Researcher: The target is a cupin domain from Bradyrhizobium: MIRCIKLWTGADGKSHFQEGVVDLSRGARGDALSAKLRVDAASFHETDADPELGWHPDAARQLVMSLSGTLRFETADGSFVLRPGDVLFTEDTGGTGHNWTMTDDAPWRRIYTVLAPDVEVPFRPAQNRAVRAAILQGGTQ

The starting nanobody is: QLQLVESGGGLVQAGGSMRLSCAASRNVEYYFVGWHRQAPGKQRELVAKIFLRSINYADSVKGRFTISRDNTKNTVYLQMNSLKVEDTAVYYCAAIEWLTLDEYWGQGTQVTVSS

Predicted starting complex, target first:
């Protein structure tokens, strides 16, 4: 499983989040893979120390693939912990946005990918109890 | 330190056309670049913005204005057609870096549409 957290700007002008996974289907060779995604740009980013950015929205609709570091994210719906191997799907491009802090000594290394305008992200919400339990256990492997 | 210089403003009759240019001091391929306008006594409003393949327009200008860019010249254009008196404003270019969110503004160029 690949844990994915979706963020969006609600009608209240605040960021909200939903736990889920990247929707993967078993391929002919036993691999599990998602639908293909067209991206317009990608950039690697490393942050060694918390920059104290405060609450902010993301500039673009994008995926953030976390490679190292542990962070606490805050939204209007409460908070969540982001770990290496987790994916953010950020659509909170307006309003008050979200905040994050680094919670261990490892630098936050990640890849940003800006989604092409018409791309549908293969996100599956964690509405099932078994799926939620698998997400919480898989995030700690 | 990104500098933005607007040009192409002036006086035009209603129904006419005008092209604004925003010259950047360096490459802005990975910036959100937009045109904002402020009429006397009114709030500044977004007119159009471009980022990679994403383009957005205010409803009031859709079908009349076209934003485009030439990355080889570090320049973003606003083609304004079928101009109306209510399009009279100071037009500002702004650029926001995709990841750092650093924000830069030009000095503005006056557009006056006469009846």
């Amino acid at each position: 499983m690949i844990r994915c957290i979706k963020l969006w700007t609600g009608a209240d002008g605040k960021s909200h989040f939903q736990e889920g996974v990247v929707d993967l289907s078993r391929g002919a060779r036993g691999d599990a893979l998602s639908a293909k995604l067209r991206v317009d740009a990608a950039s690697f980013h490393e942050t060694d120390a918390d920059p104290e950015l405060g609450w902010h929205p993301d500039a673009a609709r994008q995926l953030v693939m976390s490679l190292s570091g542990t962070l606490r994210f805050e939204t209007a719906d409460g908070s969540f912990v982001l770990r290496p191997g987790d994916v953010l799907f950020t659509e909170d491009t307006g309003g008050t946005g979200h905040n994050w802090t680094m919670t261990d000594d490892a630098p936050w290394r990640r890849i940003y990918t800006v989604l092409a305008p018409d791309v549908e992200v293969p996100f599956r919400p964690a509405q099932n109890r078994a799926v939620r339990a698998a997400i919480l256990q898989g995030g700690t492997q | 330190q990104l500098q933005l210089v607007e040009s192409g403003g002036g006086l035009v009759q209603a129904g006419g056309s005008m092209r604004l240019s925003c010259a950047a001091s360096r490459n802005v391929e990975y910036y959100f670049v937009g045109w904002h306008r402020q009429a006397p006594g009114k709030q500044r409003e977004l007119v159009a913005k471009i980022f990679l393949r994403s383009i957005n327009y205010a409803d009031s200008v859709k079908g009349r204005f076209t934003i485009s860019r030439d990355n080889t010249k570090n320049t973003v254009y606003l083609q304004m057609n079928s101009l109306k008196v209510e399009d009279t404003a100071v037009y500002y270019c702004a650029a926001i870096e995709w990841l750092t969110l650093d924000e830069y503004w030009g000095q503005g160029t006056q557009v006056t549409v006469s009846s």

Modeller: All structures and effects on binding here are computed predictions, not measurements.

Researcher: Numbering each chain sequentially, binder F51, L52 and L101 touch target V114, D40 and A59, respectively. What would you anticipate from F to I at 51, L to W at 52 and L to H at 101?

Modeller: A large predicted decline. No reliable pose emerges, so contacts cannot explain it.

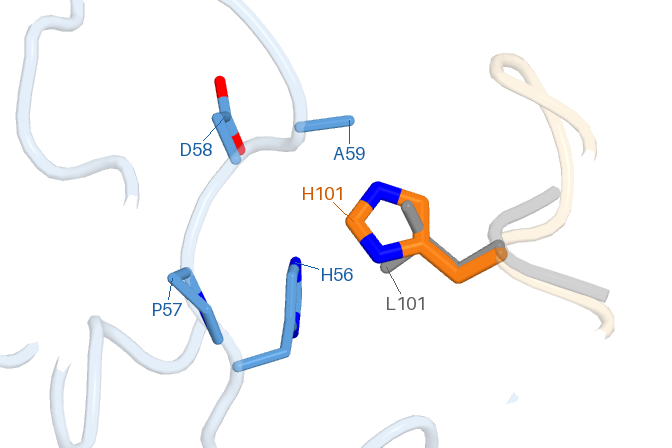
L to H at 101 near target H56 and A59, with the old side chain gray, the new orange and target residues blue. Each close-up shows one of several predicted models, with close polar atoms joined by dashes; the discussion ignores those that don't recur across predictions.

Researcher: Binder F32 touches target A59 and A60. Binder W98 lies against target A41, A42, S43, Y112 and V114 and hydrogen-bonds to Q62. Predict how affinity shifts with F to M at 32, F to L at 51 and W to L at 98.

Modeller: Sharply downward, in the prediction, with placement uncertain. Leucine lacks tryptophan's broad ring and hydrogen-bond donor, which may contribute.

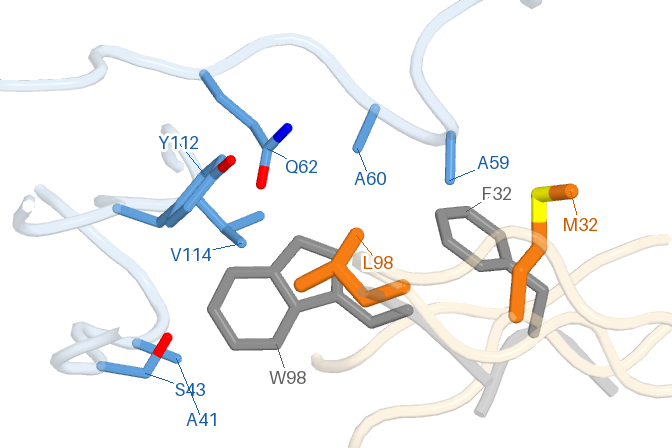
W to L at 98 and F to M at 32, near target A59, Q62 and Y112.

Researcher: Binder Y30 touches target A41, while binder R53 salt-bridges target D40, touches P117 and sits near R38. Which way do Y to M at 30, F to V at 51 and R to W at 53 push binding?

Modeller: Far downward, as modelled. The pose is unresolved, though losing the charge that pairs with target D40 could hurt.

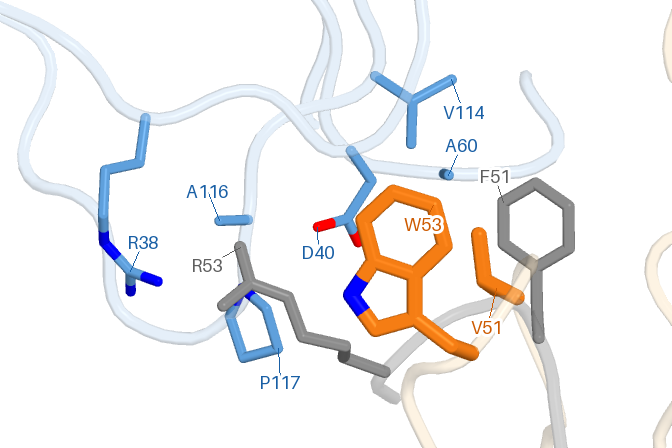
R to W at 53 and F to V at 51, near target D40, V114 and P117.

Researcher: Binder F32 and L101 both meet target A59, while binder D102 has no stable partner. What about F to T at 32, L to S at 101 and D to R at 102?

Modeller: A predicted improvement, making this mutant the running best. T32 hydrogen-bonds to target A59's backbone, S101 touches target H56, and R102 has no lasting contact. Binder K49 gains hydrogen bonds to target T93, although binder Y30 loosens from target A41. Smaller polar side chains may fit this target loop better.

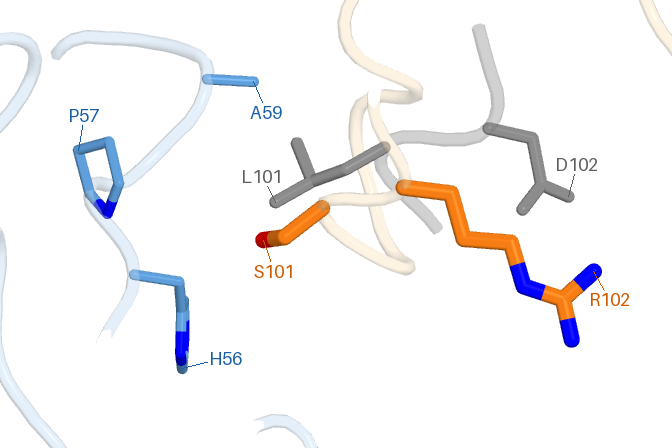
L to S at 101 and D to R at 102, near target H56, P57 and A59.

Researcher: Binder L52 and R53 engage target D40, and binder S54 grazes target L115 and P117. Where does affinity go with L to M at 52, R to K at 53 and S to R at 54?

Modeller: It is expected to drop steeply. M52 meets target A41 and V114, and K53 keeps the salt bridge, but R54 approaches target R61, suggesting charge repulsion.

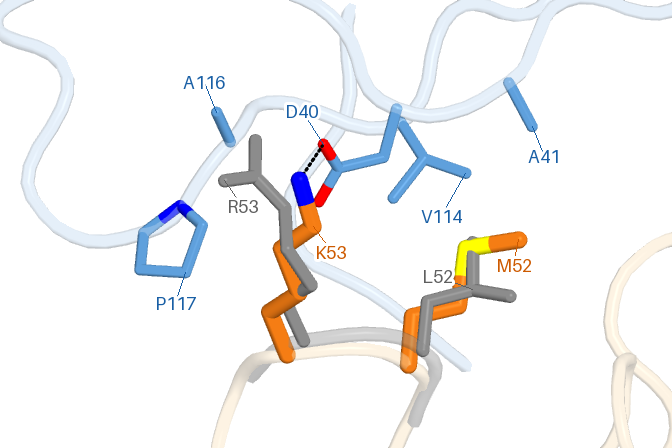
R to K at 53 and L to M at 52, near target D40, A41 and V114.

Researcher: Binder Y30 now only brushes target A41, binder L99 touches target S43 and Y112, and binder E103 lacks a steady contact. Which way do Y to W at 30, L to G at 99 and E to R at 103 push binding?

Modeller: Upward, by prediction, and all three substitutions join the running best. W30 rests on target A41, G99 skims target H45 and Y112, and R103 grazes target P57. Binder W98 also reaches target A59. The larger ring at 30 may pack better, and glycine may let its neighbour settle.

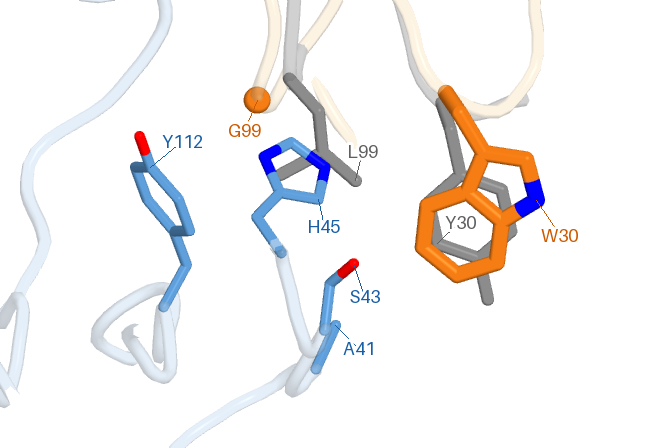
L to G at 99 and Y to W at 30, near target A41, S43 and Y112.

Researcher: Binder F51 now sits against target A60 and V114, with binder L52 still on target D40. What would you anticipate from F to L at 51, L to I at 52 and S to F at 54?

Modeller: A computed decline. I52 adds target V114 and F54 meets target A59, A60, R61 and T93, but L51 hardly reaches the surface and binder T32 loses target A59. The added packing apparently cannot compensate.

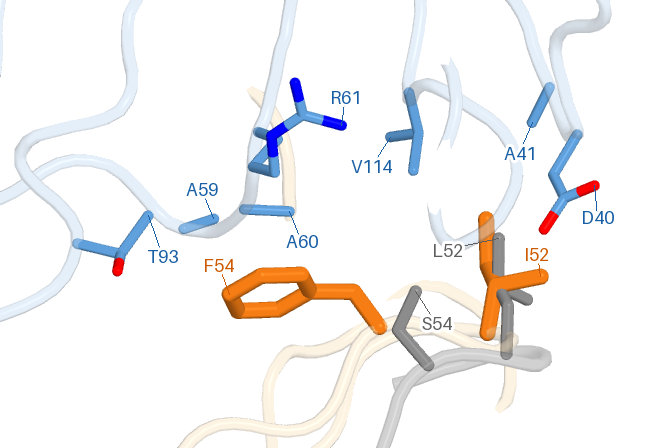
S to F at 54 and L to I at 52, near target D40, R61 and T93.

Researcher: Binder I96 touches target A59, near the broadly engaged binder W98 and lightly engaged G99. Predict the shift for I to W at 96, W to M at 98 and G to V at 99.

Modeller: Predicted affinity falls greatly. The binder shifts: V99 meets target H45, but W96 has no stable contact and M98 only glancing ones. Losing the ring at 98 plausibly removes an anchor.

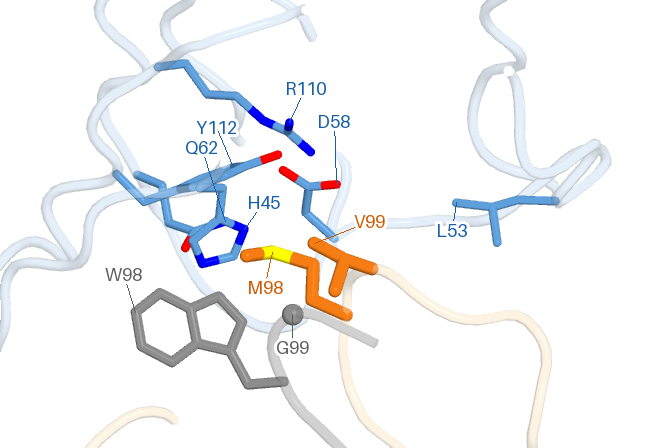
W to M at 98 and G to V at 99, near target H45, Q62 and Y112.

Researcher: Binder T32 holds target A59, binder S101 touches target H56, and binder R102 brushes target P51 and L53. Which way do T to F at 32, S to L at 101 and R to D at 102 push binding?

Modeller: Strongly downward, as computed. These restore starting residues. F32 touches target A59 and A60, L101 meets target H56, and D102 has no steady partner. The backbone hydrogen bond at 32 disappears, as does binder K49's bond to target T93's side chain, suggesting those bonds matter.

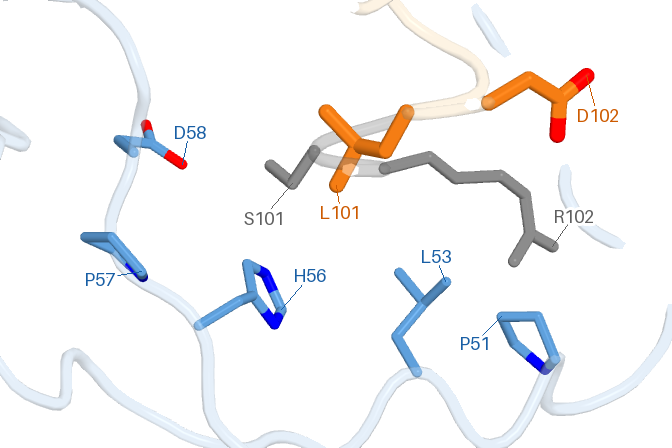
S to L at 101 and R to D at 102, near target P51, L53 and H56.

Researcher: Binder G99 skims target H45 and Y112, while binder F51 and I96 meet target A60 and A59. What do you expect from F to Y at 51, I to V at 96 and G to N at 99?

Modeller: A large predicted decline. Y51 and V96 keep their contacts, and N99 adds hydrogen bonds to target S43 and H45, so the contacts leave this unexplained.

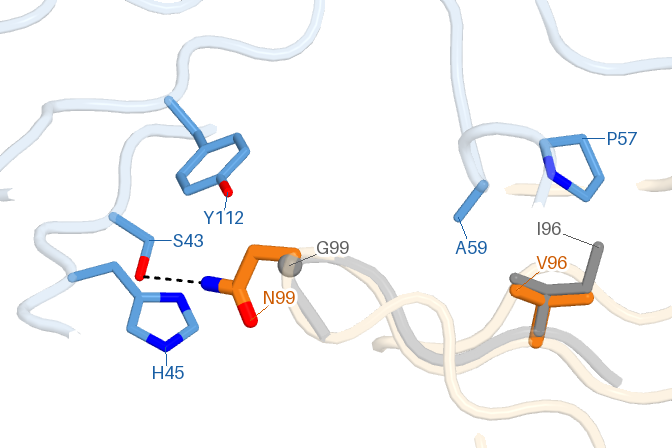
G to N at 99 and I to V at 96, near target S43, H45 and A59.

Researcher: Binder T100 grazes target H45 and L53, while binder T32 and S101 meet target A59 and H56. Predict the shift for T to I at 32, T to V at 100 and S to F at 101.

Modeller: Modelled affinity drops. I32 touches target A59 without the hydrogen bond, V100 has no stable partner, and F101 moves to target L53. Removing hydroxyls may suit this loop poorly.

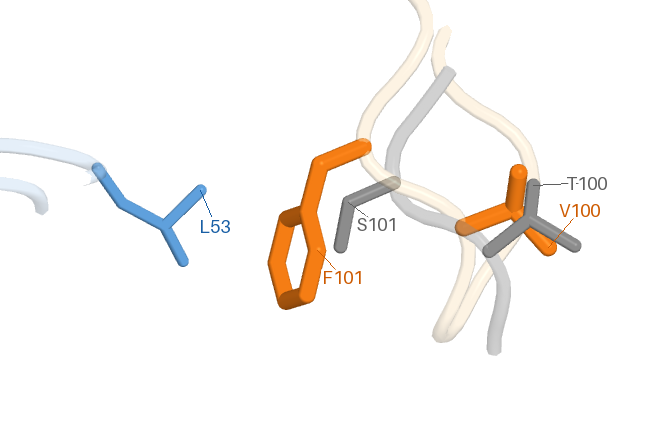
S to F at 101 and T to V at 100, near target L53.

Researcher: Binder S54 and R103 lightly touch target P117 and P57, respectively, and binder S101 rests on target H56. Which way do S to T at 54, S to D at 101 and R to E at 103 push binding?

Modeller: Essentially nowhere, in the prediction, so the running best stays. T54 and E103 make little or no contact. D101 hydrogen-bonds to target H56 and A59's backbone, but repulsion from target D58 may offset that.

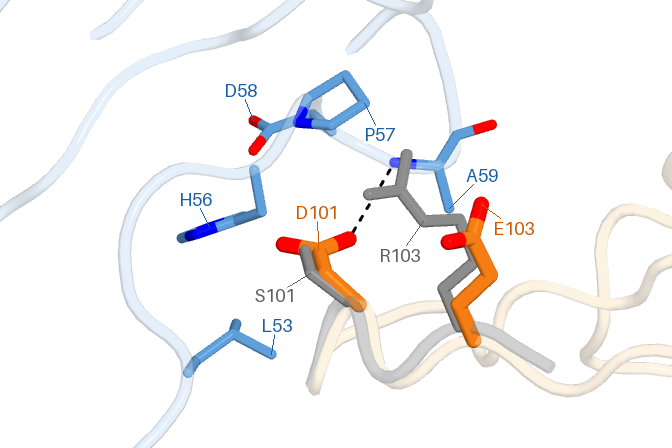
S to D at 101 and R to E at 103, near target H56, D58 and A59.

Researcher: Binder T32 bonds to target A59, and binder L52 and R53 meet target D40. What would you anticipate from T to I at 32, L to N at 52 and R to N at 53?

Modeller: A steep predicted decline, with no trustworthy pose. Giving up both threonine's hydroxyl and arginine's charge is a possible cause.

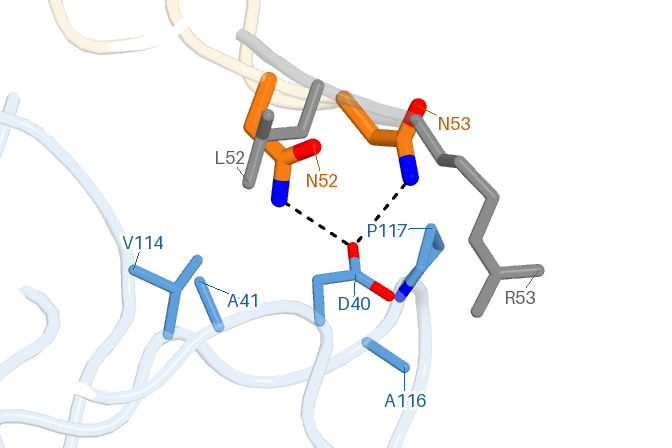
R to N at 53 and L to N at 52, near target D40 and P117.

Researcher: Binder T32, S101 and R103 reach target A59, H56 and, faintly, P57. Predict the shift for T to V at 32, S to Y at 101 and R to E at 103.

Modeller: Affinity is expected to fall. Y101 touches target L53 and H56, and E103 lacks a steady contact. V32 resembles threonine in shape and still touches target A59, but cannot form the side-chain hydrogen bond, which may be the cost.

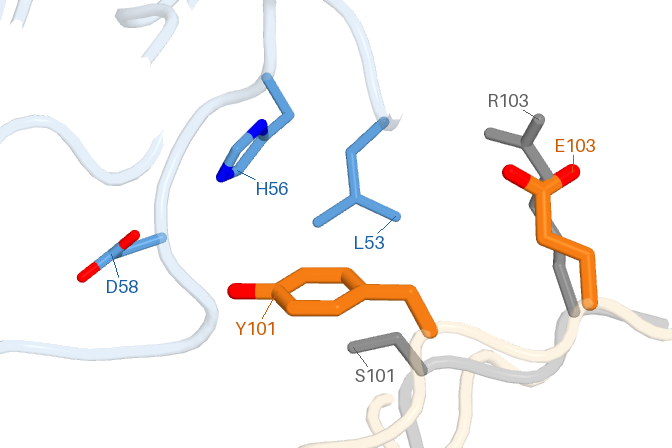
S to Y at 101 and R to E at 103, near target L53, H56 and D58.

Researcher: Binder W30 rests on target A41, binder W98 spans the target's strands, and binder S101 meets target H56. Which way do W to F at 30, W to V at 98 and S to F at 101 push binding?

Modeller: Far downward, as modelled. Placement is too uncertain to read contacts, but valine is probably too small to replace W98.

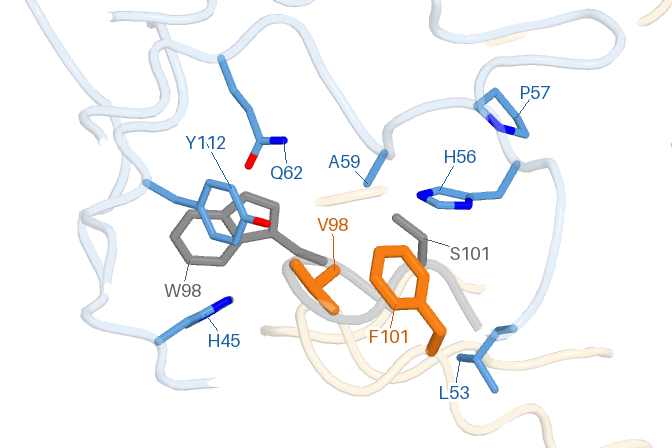
W to V at 98 and S to F at 101, near target H56, Q62 and Y112.

Researcher: Which design is best overall?

Modeller: The mutant carrying W30, T32, G99, S101, R102 and R103, predicted to bind far better than the start: QLQLVESGGGLVQAGGSMRLSCAASRNVEWYTVGWHRQAPGKQRELVAKIFLRSINYADSVKGRFTISRDNTKNTVYLQMNSLKVEDTAVYYCAAIEWGTSRRYWGQGTQVTVSS

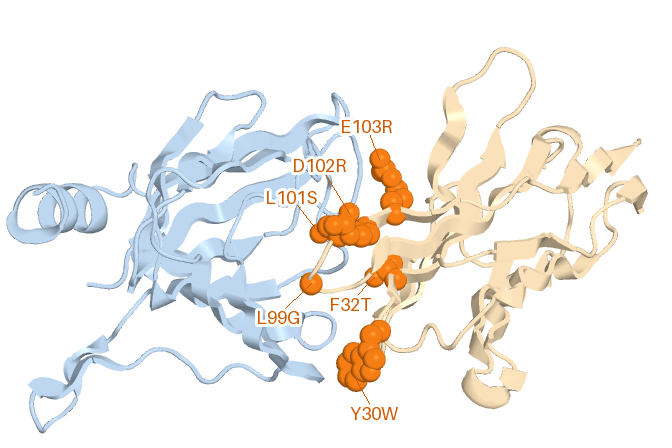
The final complex, with the target pale blue, the binder pale orange and side chains differing from the start as orange spheres.

Researcher: What does this target want from a binder?

Modeller: The predictions favor tryptophan at 98, spanning the target strands around A41, Y112 and V114 and bonding to Q62. Binder W30, F51 and I96 add hydrophobic packing, on target A41, on A60 and V114, and on A59, respectively. The polar links are binder T32's hydroxyl to target A59's backbone, binder K49 to target T93, and positive binder R53, beside L52, to target D40. Glycine is favored at 99, and a small polar side chain at 101.

They argue against shrinking 98, putting hydrophobic residues at 32 or 101, or placing positive charge near target R61. Because the substitutions came in groups, each individual preference remains an inference.